# Fitting a Minibinder to the FAD Assembly Factor SdhE

A surface that mixes charged and nonpolar groups sets a binder two tasks: to cover exposed hydrocarbon, and to leave each polar group with either a partner or access to water. The site considered here, on the FAD assembly factor SdhE from Alphaproteobacteria, spreads this mixture over helices and a C-terminal loop.

The target sequence is: MCFSSFQWKVTSMSDQGYNPHKDINLEDRRRRLLFRAWHRGIKELDLIFGNFVEANKDSFSNADCEWFEILFEEQDHEILGWVTKGIDVPEKFQGEMMDRLQKLDFMTLKAK

The starting design, a 63-residue minibinder, is: MSEEERERERLRRRLARDRERQARLLRRYVGIPPEEVYDSMVAIYFTAFVNNPDAYDEFERKA

Predicted starting complex, target first:
Amino acid sequence: MCFSSFQWKVTSMSDQGYNPHKDINLEDRRRRLLFRAWHRGIKELDLIFGNFVEANKDSFSNADCEWFEILFEEQDHEILGWVTKGIDVPEKFQGEMMDRLQKLDFMTLKAK
Amino acid sequence: MSEEERERERLRRRLARDRERQARLLRRYVGIPPEEVYDSMVAIYFTAFVNNPDAYDEFERKA
């Protein structure tokens, strides 16, 4: 039954190193990030971030999610300029994640 | 120039010549209405296919 699965079974999941509250937060954080990625407000960024986050979110740590959450507070036209290499990337966003975004090699067409 | 650089230059030229076809296929496969496919989106996918030629080959076969 759906609501019986809502109750946490303490004996099987919370022994060591697993916090049911933390896992729900990270999974919910990833899902929220995916929604934000597809709803940037300009089509170019929707396609870039939507495809990237959908392909990679299952491997995102809390720090990965935070990086995107901070990035998404910037102006969309600046973000687009950074990812497309039209504008120099600020030091705070330089790194492996930005390098991966700039490759755009995740922009494969998907059957829909 | 290296052979890899020559391959990428040939792909760039092919993509540049096929811009209208590429825009049509993007509309079909990405699901964007024709009036919403902008030059910037074509340019973004141009970079994507240069950096992922296998994806471009798959795209071509579906066309």

All structures and outcomes here are computed predictions, untested by experiment.

In the starting model, binder helix 2 runs from target K43, E44 and L47 toward target L104 and M107, while helix 3 meets target T108 and L109. Each trial makes one or two substitutions in the current lead, the best design so far, and is compared with it.

## Helix 2 and its flanking contacts

Trial 1 evaluates S40H, and the predicted effect on binding is strongly unfavorable. Binder S40, on helix 2, hydrogen bonds to target E44. With histidine there, the binder cannot be placed reliably on the target. An imidazole ring may be too large for a space that suits a small hydroxyl.

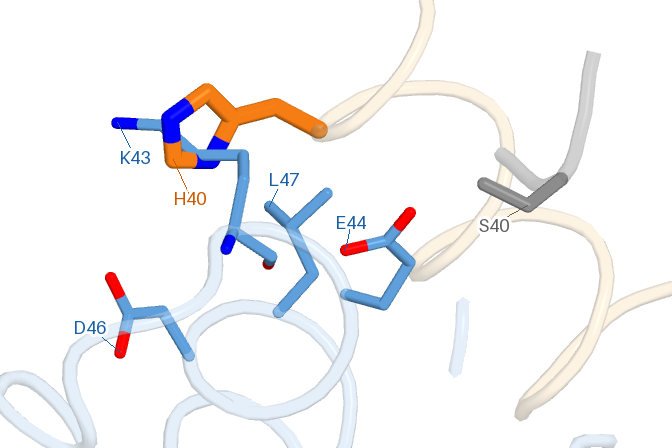
S40H overlaid on the starting pose near target K43, E44 and L47, with the old side chain gray, the new one orange and target residues blue. In every panel, a dashed line is a polar contact in that particular model; some don't hold up in repeat predictions, and the text doesn't count them.

In trial 2, the prediction is that Y29F+Y45N would make binding much weaker. Binder Y29, in a loop, only grazes target L109 and K110, whereas Y45 on helix 2 rests against target M107. The variant has no dependable binding mode. Losing the ring at position 45 is a plausible cause, although this trial cannot separate the substitutions.

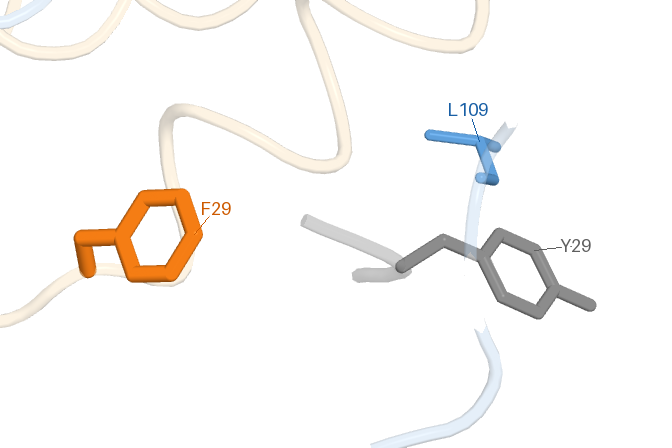
Y29F overlaid on the starting pose beside target L109.

In trial 3, the Y38S+A55L variant is predicted to perform far better than the current lead. At binder loop position 38, a tyrosine that scarcely reaches target E44 becomes a serine that hydrogen bonds to it, while binder S40 gives up its own bond to that glutamate. On helix 3, A55 touches only target T108, but L55 spans target M107, T108 and L109. Binder E58 also comes to lie against target L109. The new hydrogen bond, the wider nonpolar coverage or both may be responsible, and both substitutions are carried forward.

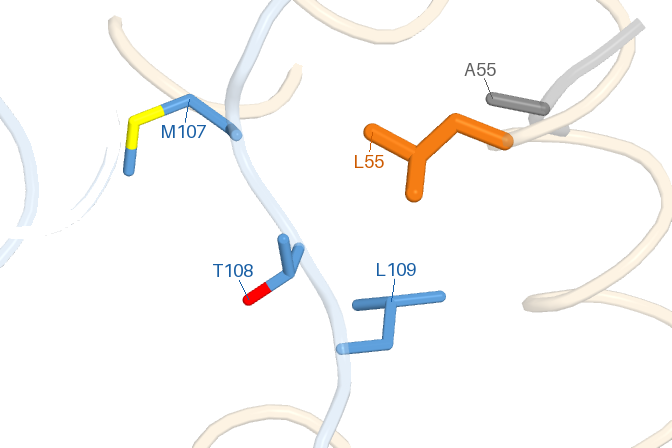
A55L with target M107, T108 and L109.

## The nonpolar faces of helices 2 and 3

Under M41K+I44T, in trial 4, modelled binding is far worse. Both positions are on helix 2: M41 lies along target K43, E44 and L47, and I44 sits among target E44, I48, T84, L104 and M107. No convincing complex forms after the change. Charges and hydroxyls are costly to strip of water, so either new side chain could be at fault.

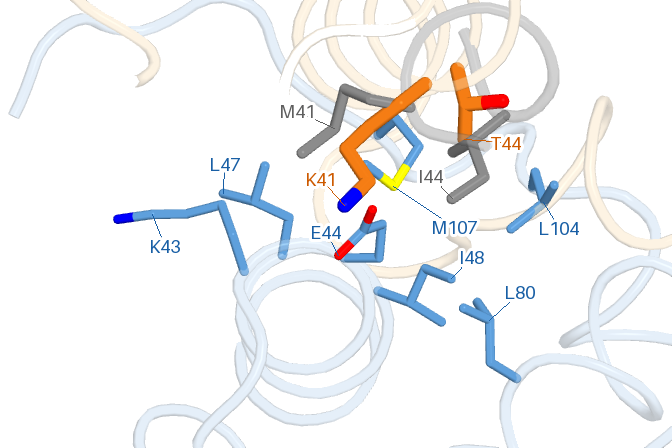
M41K+I44T overlaid on the lead's pose among target K43, E44, L47, I48, L104 and M107.

For the Y45R variant of trial 5, the interface is expected to bind far worse. In the current lead, binder Y45 covers target M107 and L109 and hydrogen bonds to the backbone of target T108. Arginine leaves the binder's placement uncertain. It can donate hydrogen bonds, but its flexible, charged side chain is probably a poor replacement for a ring lying against methionine and leucine.

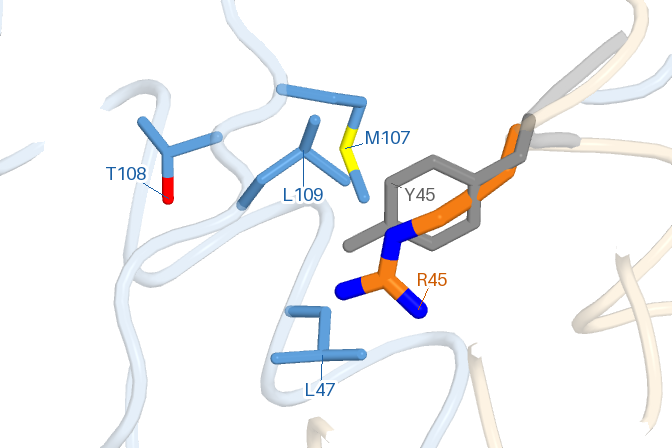
Y45R overlaid on the lead's pose near target L47, M107, T108 and L109.

In trial 6, L55Y sharply lowers predicted binding. The leucine on helix 3 fits against target M107, T108 and L109, while the tyrosine variant finds no well-defined position. This stretch of the target loop seems to accept a medium aliphatic group more readily than a long, rigid ring with a polar tip.

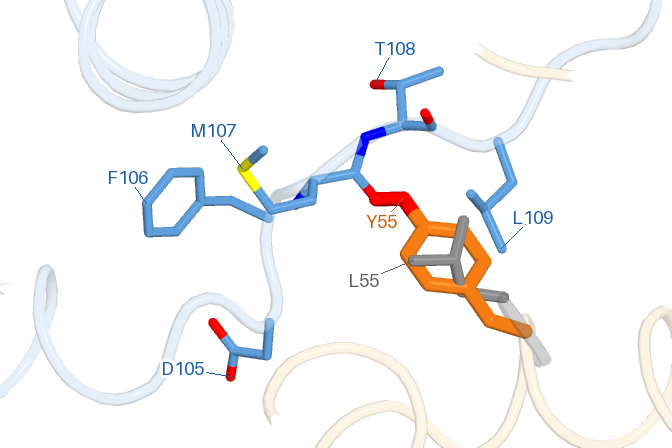
L55Y beside the target loop from D105 to L109.

Trial 7 tests A48L, and the computed verdict on binding is strongly unfavorable. Binder A48, on helix 2, sets its methyl group against target L104 and M107. With leucine, no reliable arrangement emerges. The neighbors are nonpolar, so the likely problem is size: where a helix approaches its partner closely, extra carbons can wedge the two apart.

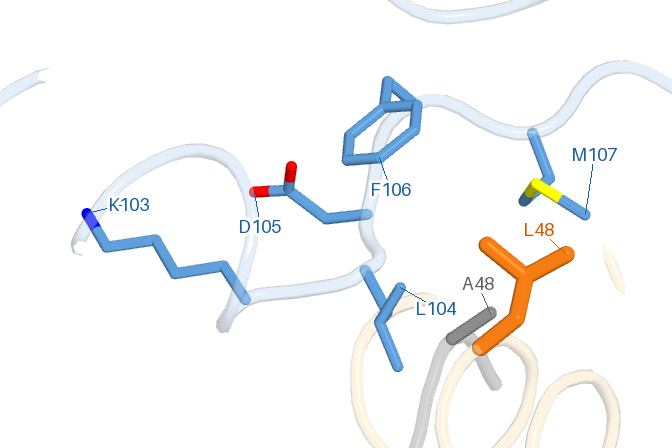
A48L beside target K103 through M107.

In trial 8, the prediction is that Y45F+T47I would make binding weaker. Binder F45 still meets target M107, but loses the contact with target L109 and, lacking a hydroxyl, the bond to the target T108 backbone. Nearby on helix 2, I47 touches target L104 just as threonine does, while binder I44 loses contact with target T84. The missing hydroxyl is an attractive explanation, but T47I may contribute.

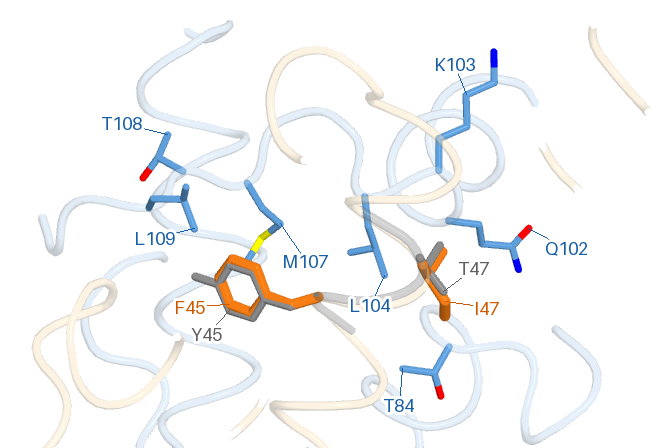
Y45F+T47I with target T84, L104, M107, T108 and L109.

In trial 9, the A48E variant is predicted to perform far worse than the current lead. The alanine's fit against target L104 and M107 gives way to an unresolved complex. Glutamate adds both bulk and a charge that is hard to bury. Since uncharged leucine also fares badly, bulk alone may be enough.

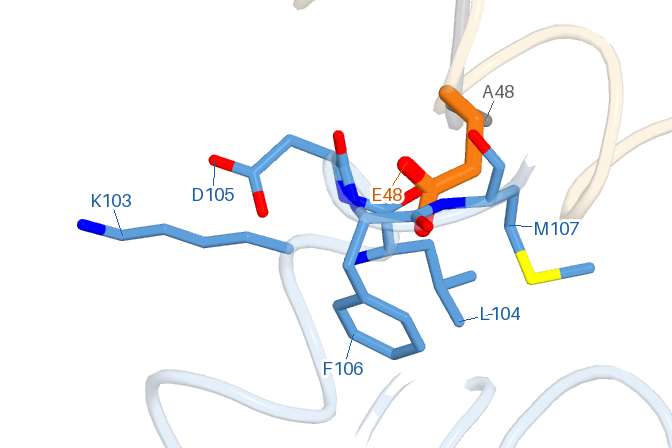
A48E overlaid on the lead's pose beside target K103 through M107.

Under V30L+Y45A, in trial 10, computed binding is much worse. Binder V30 leans on target L47 from a loop, and Y45 engages target M107 through L109. The variant has no trustworthy placement. Alanine removes both ring and hydroxyl, which could account for the result, but the effect of V30L alone is unknown.

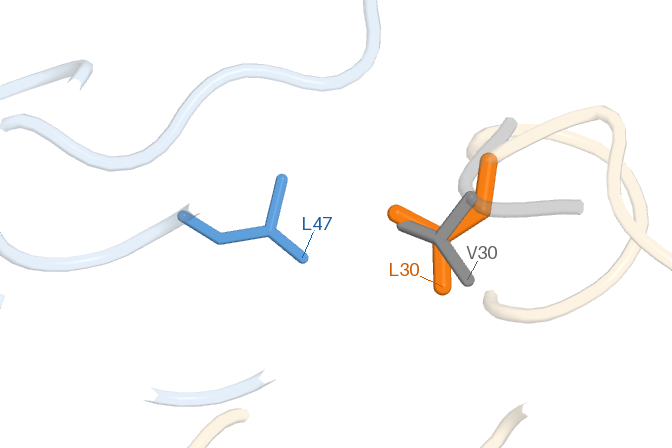
V30L overlaid on the lead's pose next to target L47.

For Y45N alone, in trial 11, the modelled interface binds far worse. Tyrosine reaches target M107, T108 and L109, whereas asparagine makes no lasting contact, and binder Y29 also loses its contact with target L109. A short polar side chain apparently cannot span the gap. This supports the suspicion that Y45N contributes to the result of trial 2.

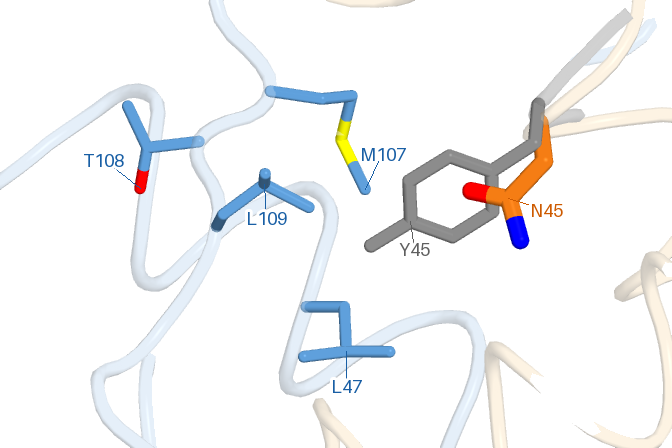
Y45N with target L47, M107, T108 and L109.

## The target helix from K43 to I48

In trial 12, V30S+M41W lowers predicted binding. Binder position 30 leaves target L47 and, as serine, merely brushes target A111. Binder W41 keeps methionine's partners, target K43, E44 and L47, but neighboring S40 no longer rests against target E44. Lost nonpolar contact in the loop, crowding by the indole ring or both could explain the decline.

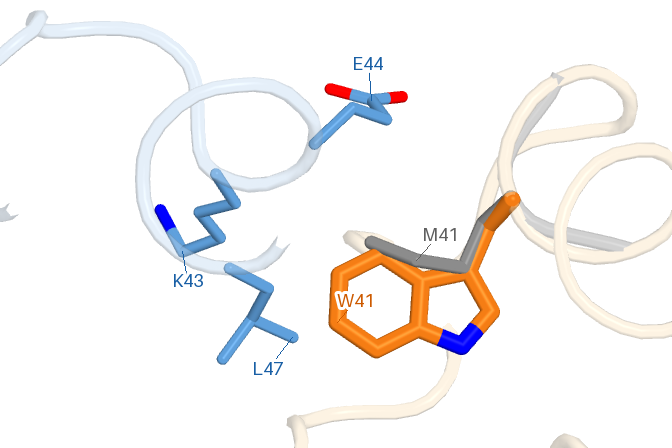
M41W with target K43, E44 and L47.

Trial 13 evaluates I44K, and the predicted effect on binding is strongly unfavorable. Binder I44 bridges the target's helical residues E44, I48 and T84 and its loop residues L104 and M107. The lysine variant yields no credible complex. Although a salt bridge to target E44 might seem possible, the cost of burying a charge among mostly nonpolar groups probably dominates.

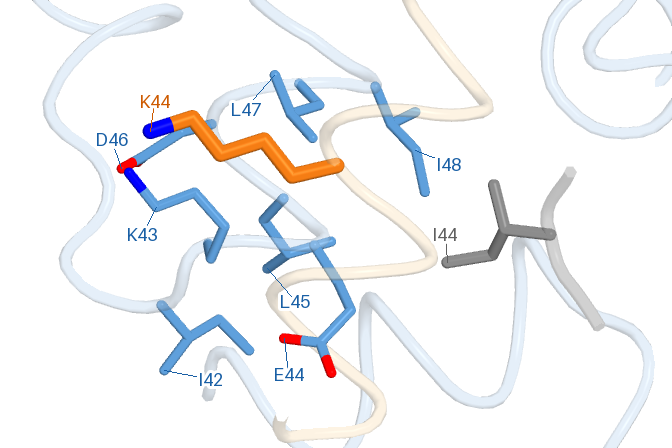
I44K overlaid on the lead's pose along target I42 through I48.

In trial 14, the prediction is that M41L would make binding much stronger. Leucine keeps the contacts with target E44 and L47 and drops the one with target K43. Binder Y45 now also presses against target T108, while binder Y29 and F59 lose touch with target L109. These shifts do not clearly explain so large a gain. Leucine is less flexible than methionine and favors helices, so it may present a better preformed surface. M41L joins the current lead.

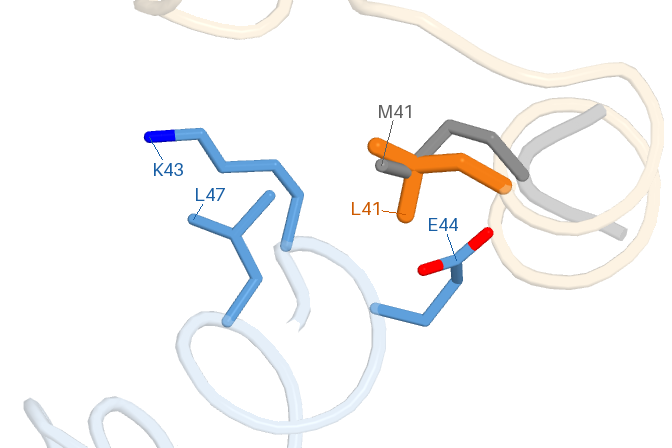
M41L with target K43, E44 and L47.

## The periphery and the target's C-terminus

In trial 15, the D54G variant is predicted to perform about on par with the current lead. Neither aspartate nor glycine at this helix 3 position makes a persistent contact with the target, which may be why the exchange matters little. The lead keeps D54.

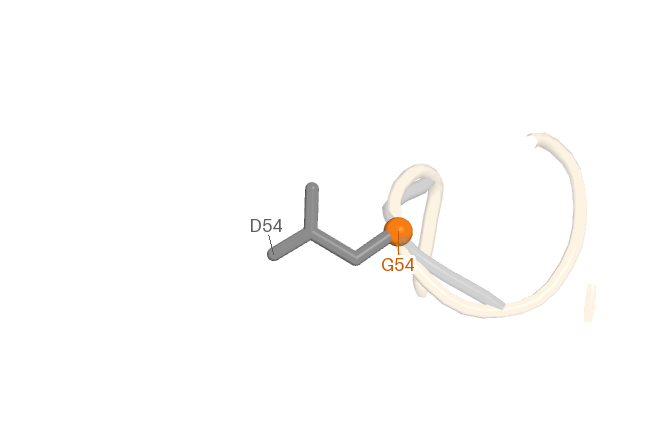
D54G, with no target residue close enough to be drawn.

Under L11I+R28N, in trial 16, predicted binding is better. Both positions lie on binder helix 1, and neither original residue holds a steady contact. I11 makes none either, but N28 settles against target K112, and binder F49 gains a contact with target L109. Removing a positive charge near the target's lysine-rich end may ease the approach, though an indirect effect of L11I cannot be excluded. Both substitutions are carried forward.

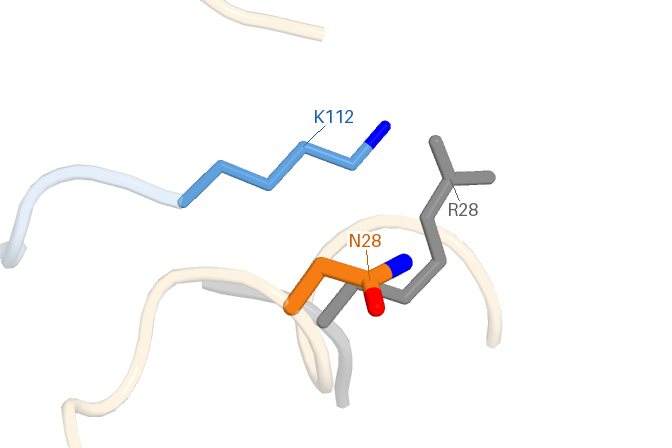
R28N beside target K112.

## Helix 2 and the loop that follows it

For the I44V+N52Y variant of trial 17, the interface is expected to bind worse. Valine, one carbon smaller than isoleucine, retains target I48, L104 and M107 but no longer reaches target E44 or T84. In the binder loop, Y52 still touches target D105 but lacks asparagine's hydrogen bond to its backbone. Binder S40 regains its bond to target E44, apparently without making up the difference. Either substitution could be responsible, and neither is kept.

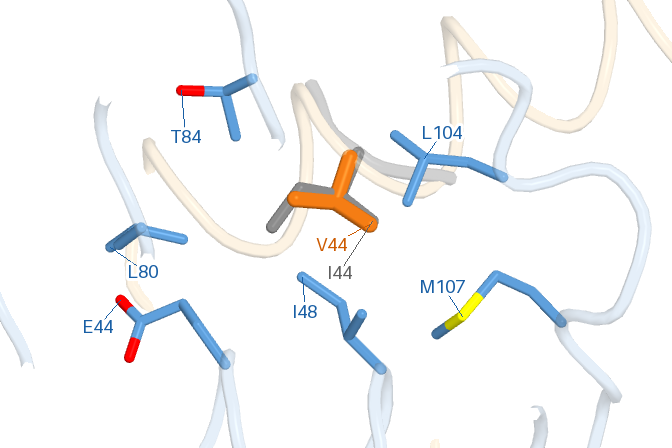
I44V among target E44, I48, T84, L104 and M107.

## What SdhE asks of a binder

The best design overall is that of trial 16, which carries L11I+R28N+Y38S+M41L+A55L. It is predicted to bind far better than the start, and its interface is modelled with confidence.

Its sequence is: MSEEERERERIRRRLARDRERQARLLRNYVGIPPEEVSDSLVAIYFTAFVNNPDLYDEFERKA

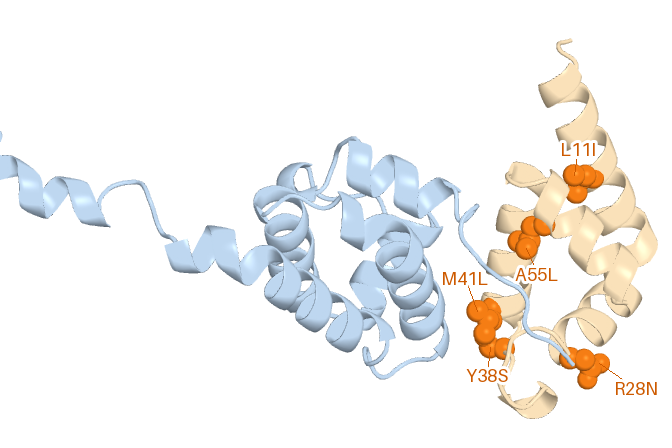
The whole final complex, with the target pale blue, the binder pale orange and the side chains that differ from the start as orange spheres.

The predictions favor a nonpolar core of closely matched sizes. On binder helix 2, this means leucine at 41 against target E44 and L47, isoleucine at 44 between the target's helices and loop, and a small alanine at 48 against target L104 and M107. Tyrosine at binder position 45 supplies both a ring for packing and a hydrogen bond to the target backbone, while leucine at 55 covers target M107 through L109 from helix 3.

Around this core, the favored design uses compact, neutral polar residues: S38 bonds to target E44, S40 lies against it, N51 and N52 bond to the backbone of target K103 and D105, and N28 meets target K112. Most of these are not tested singly, so their individual shares remain uncertain.

The predictions argue against histidine at binder position 40, lysine at 44, replacing the tyrosine at 45, larger side chains at 48 and tyrosine at 55. Paired substitutions also cast doubt on charged or very bulky residues at 41 and on smaller ones at 44.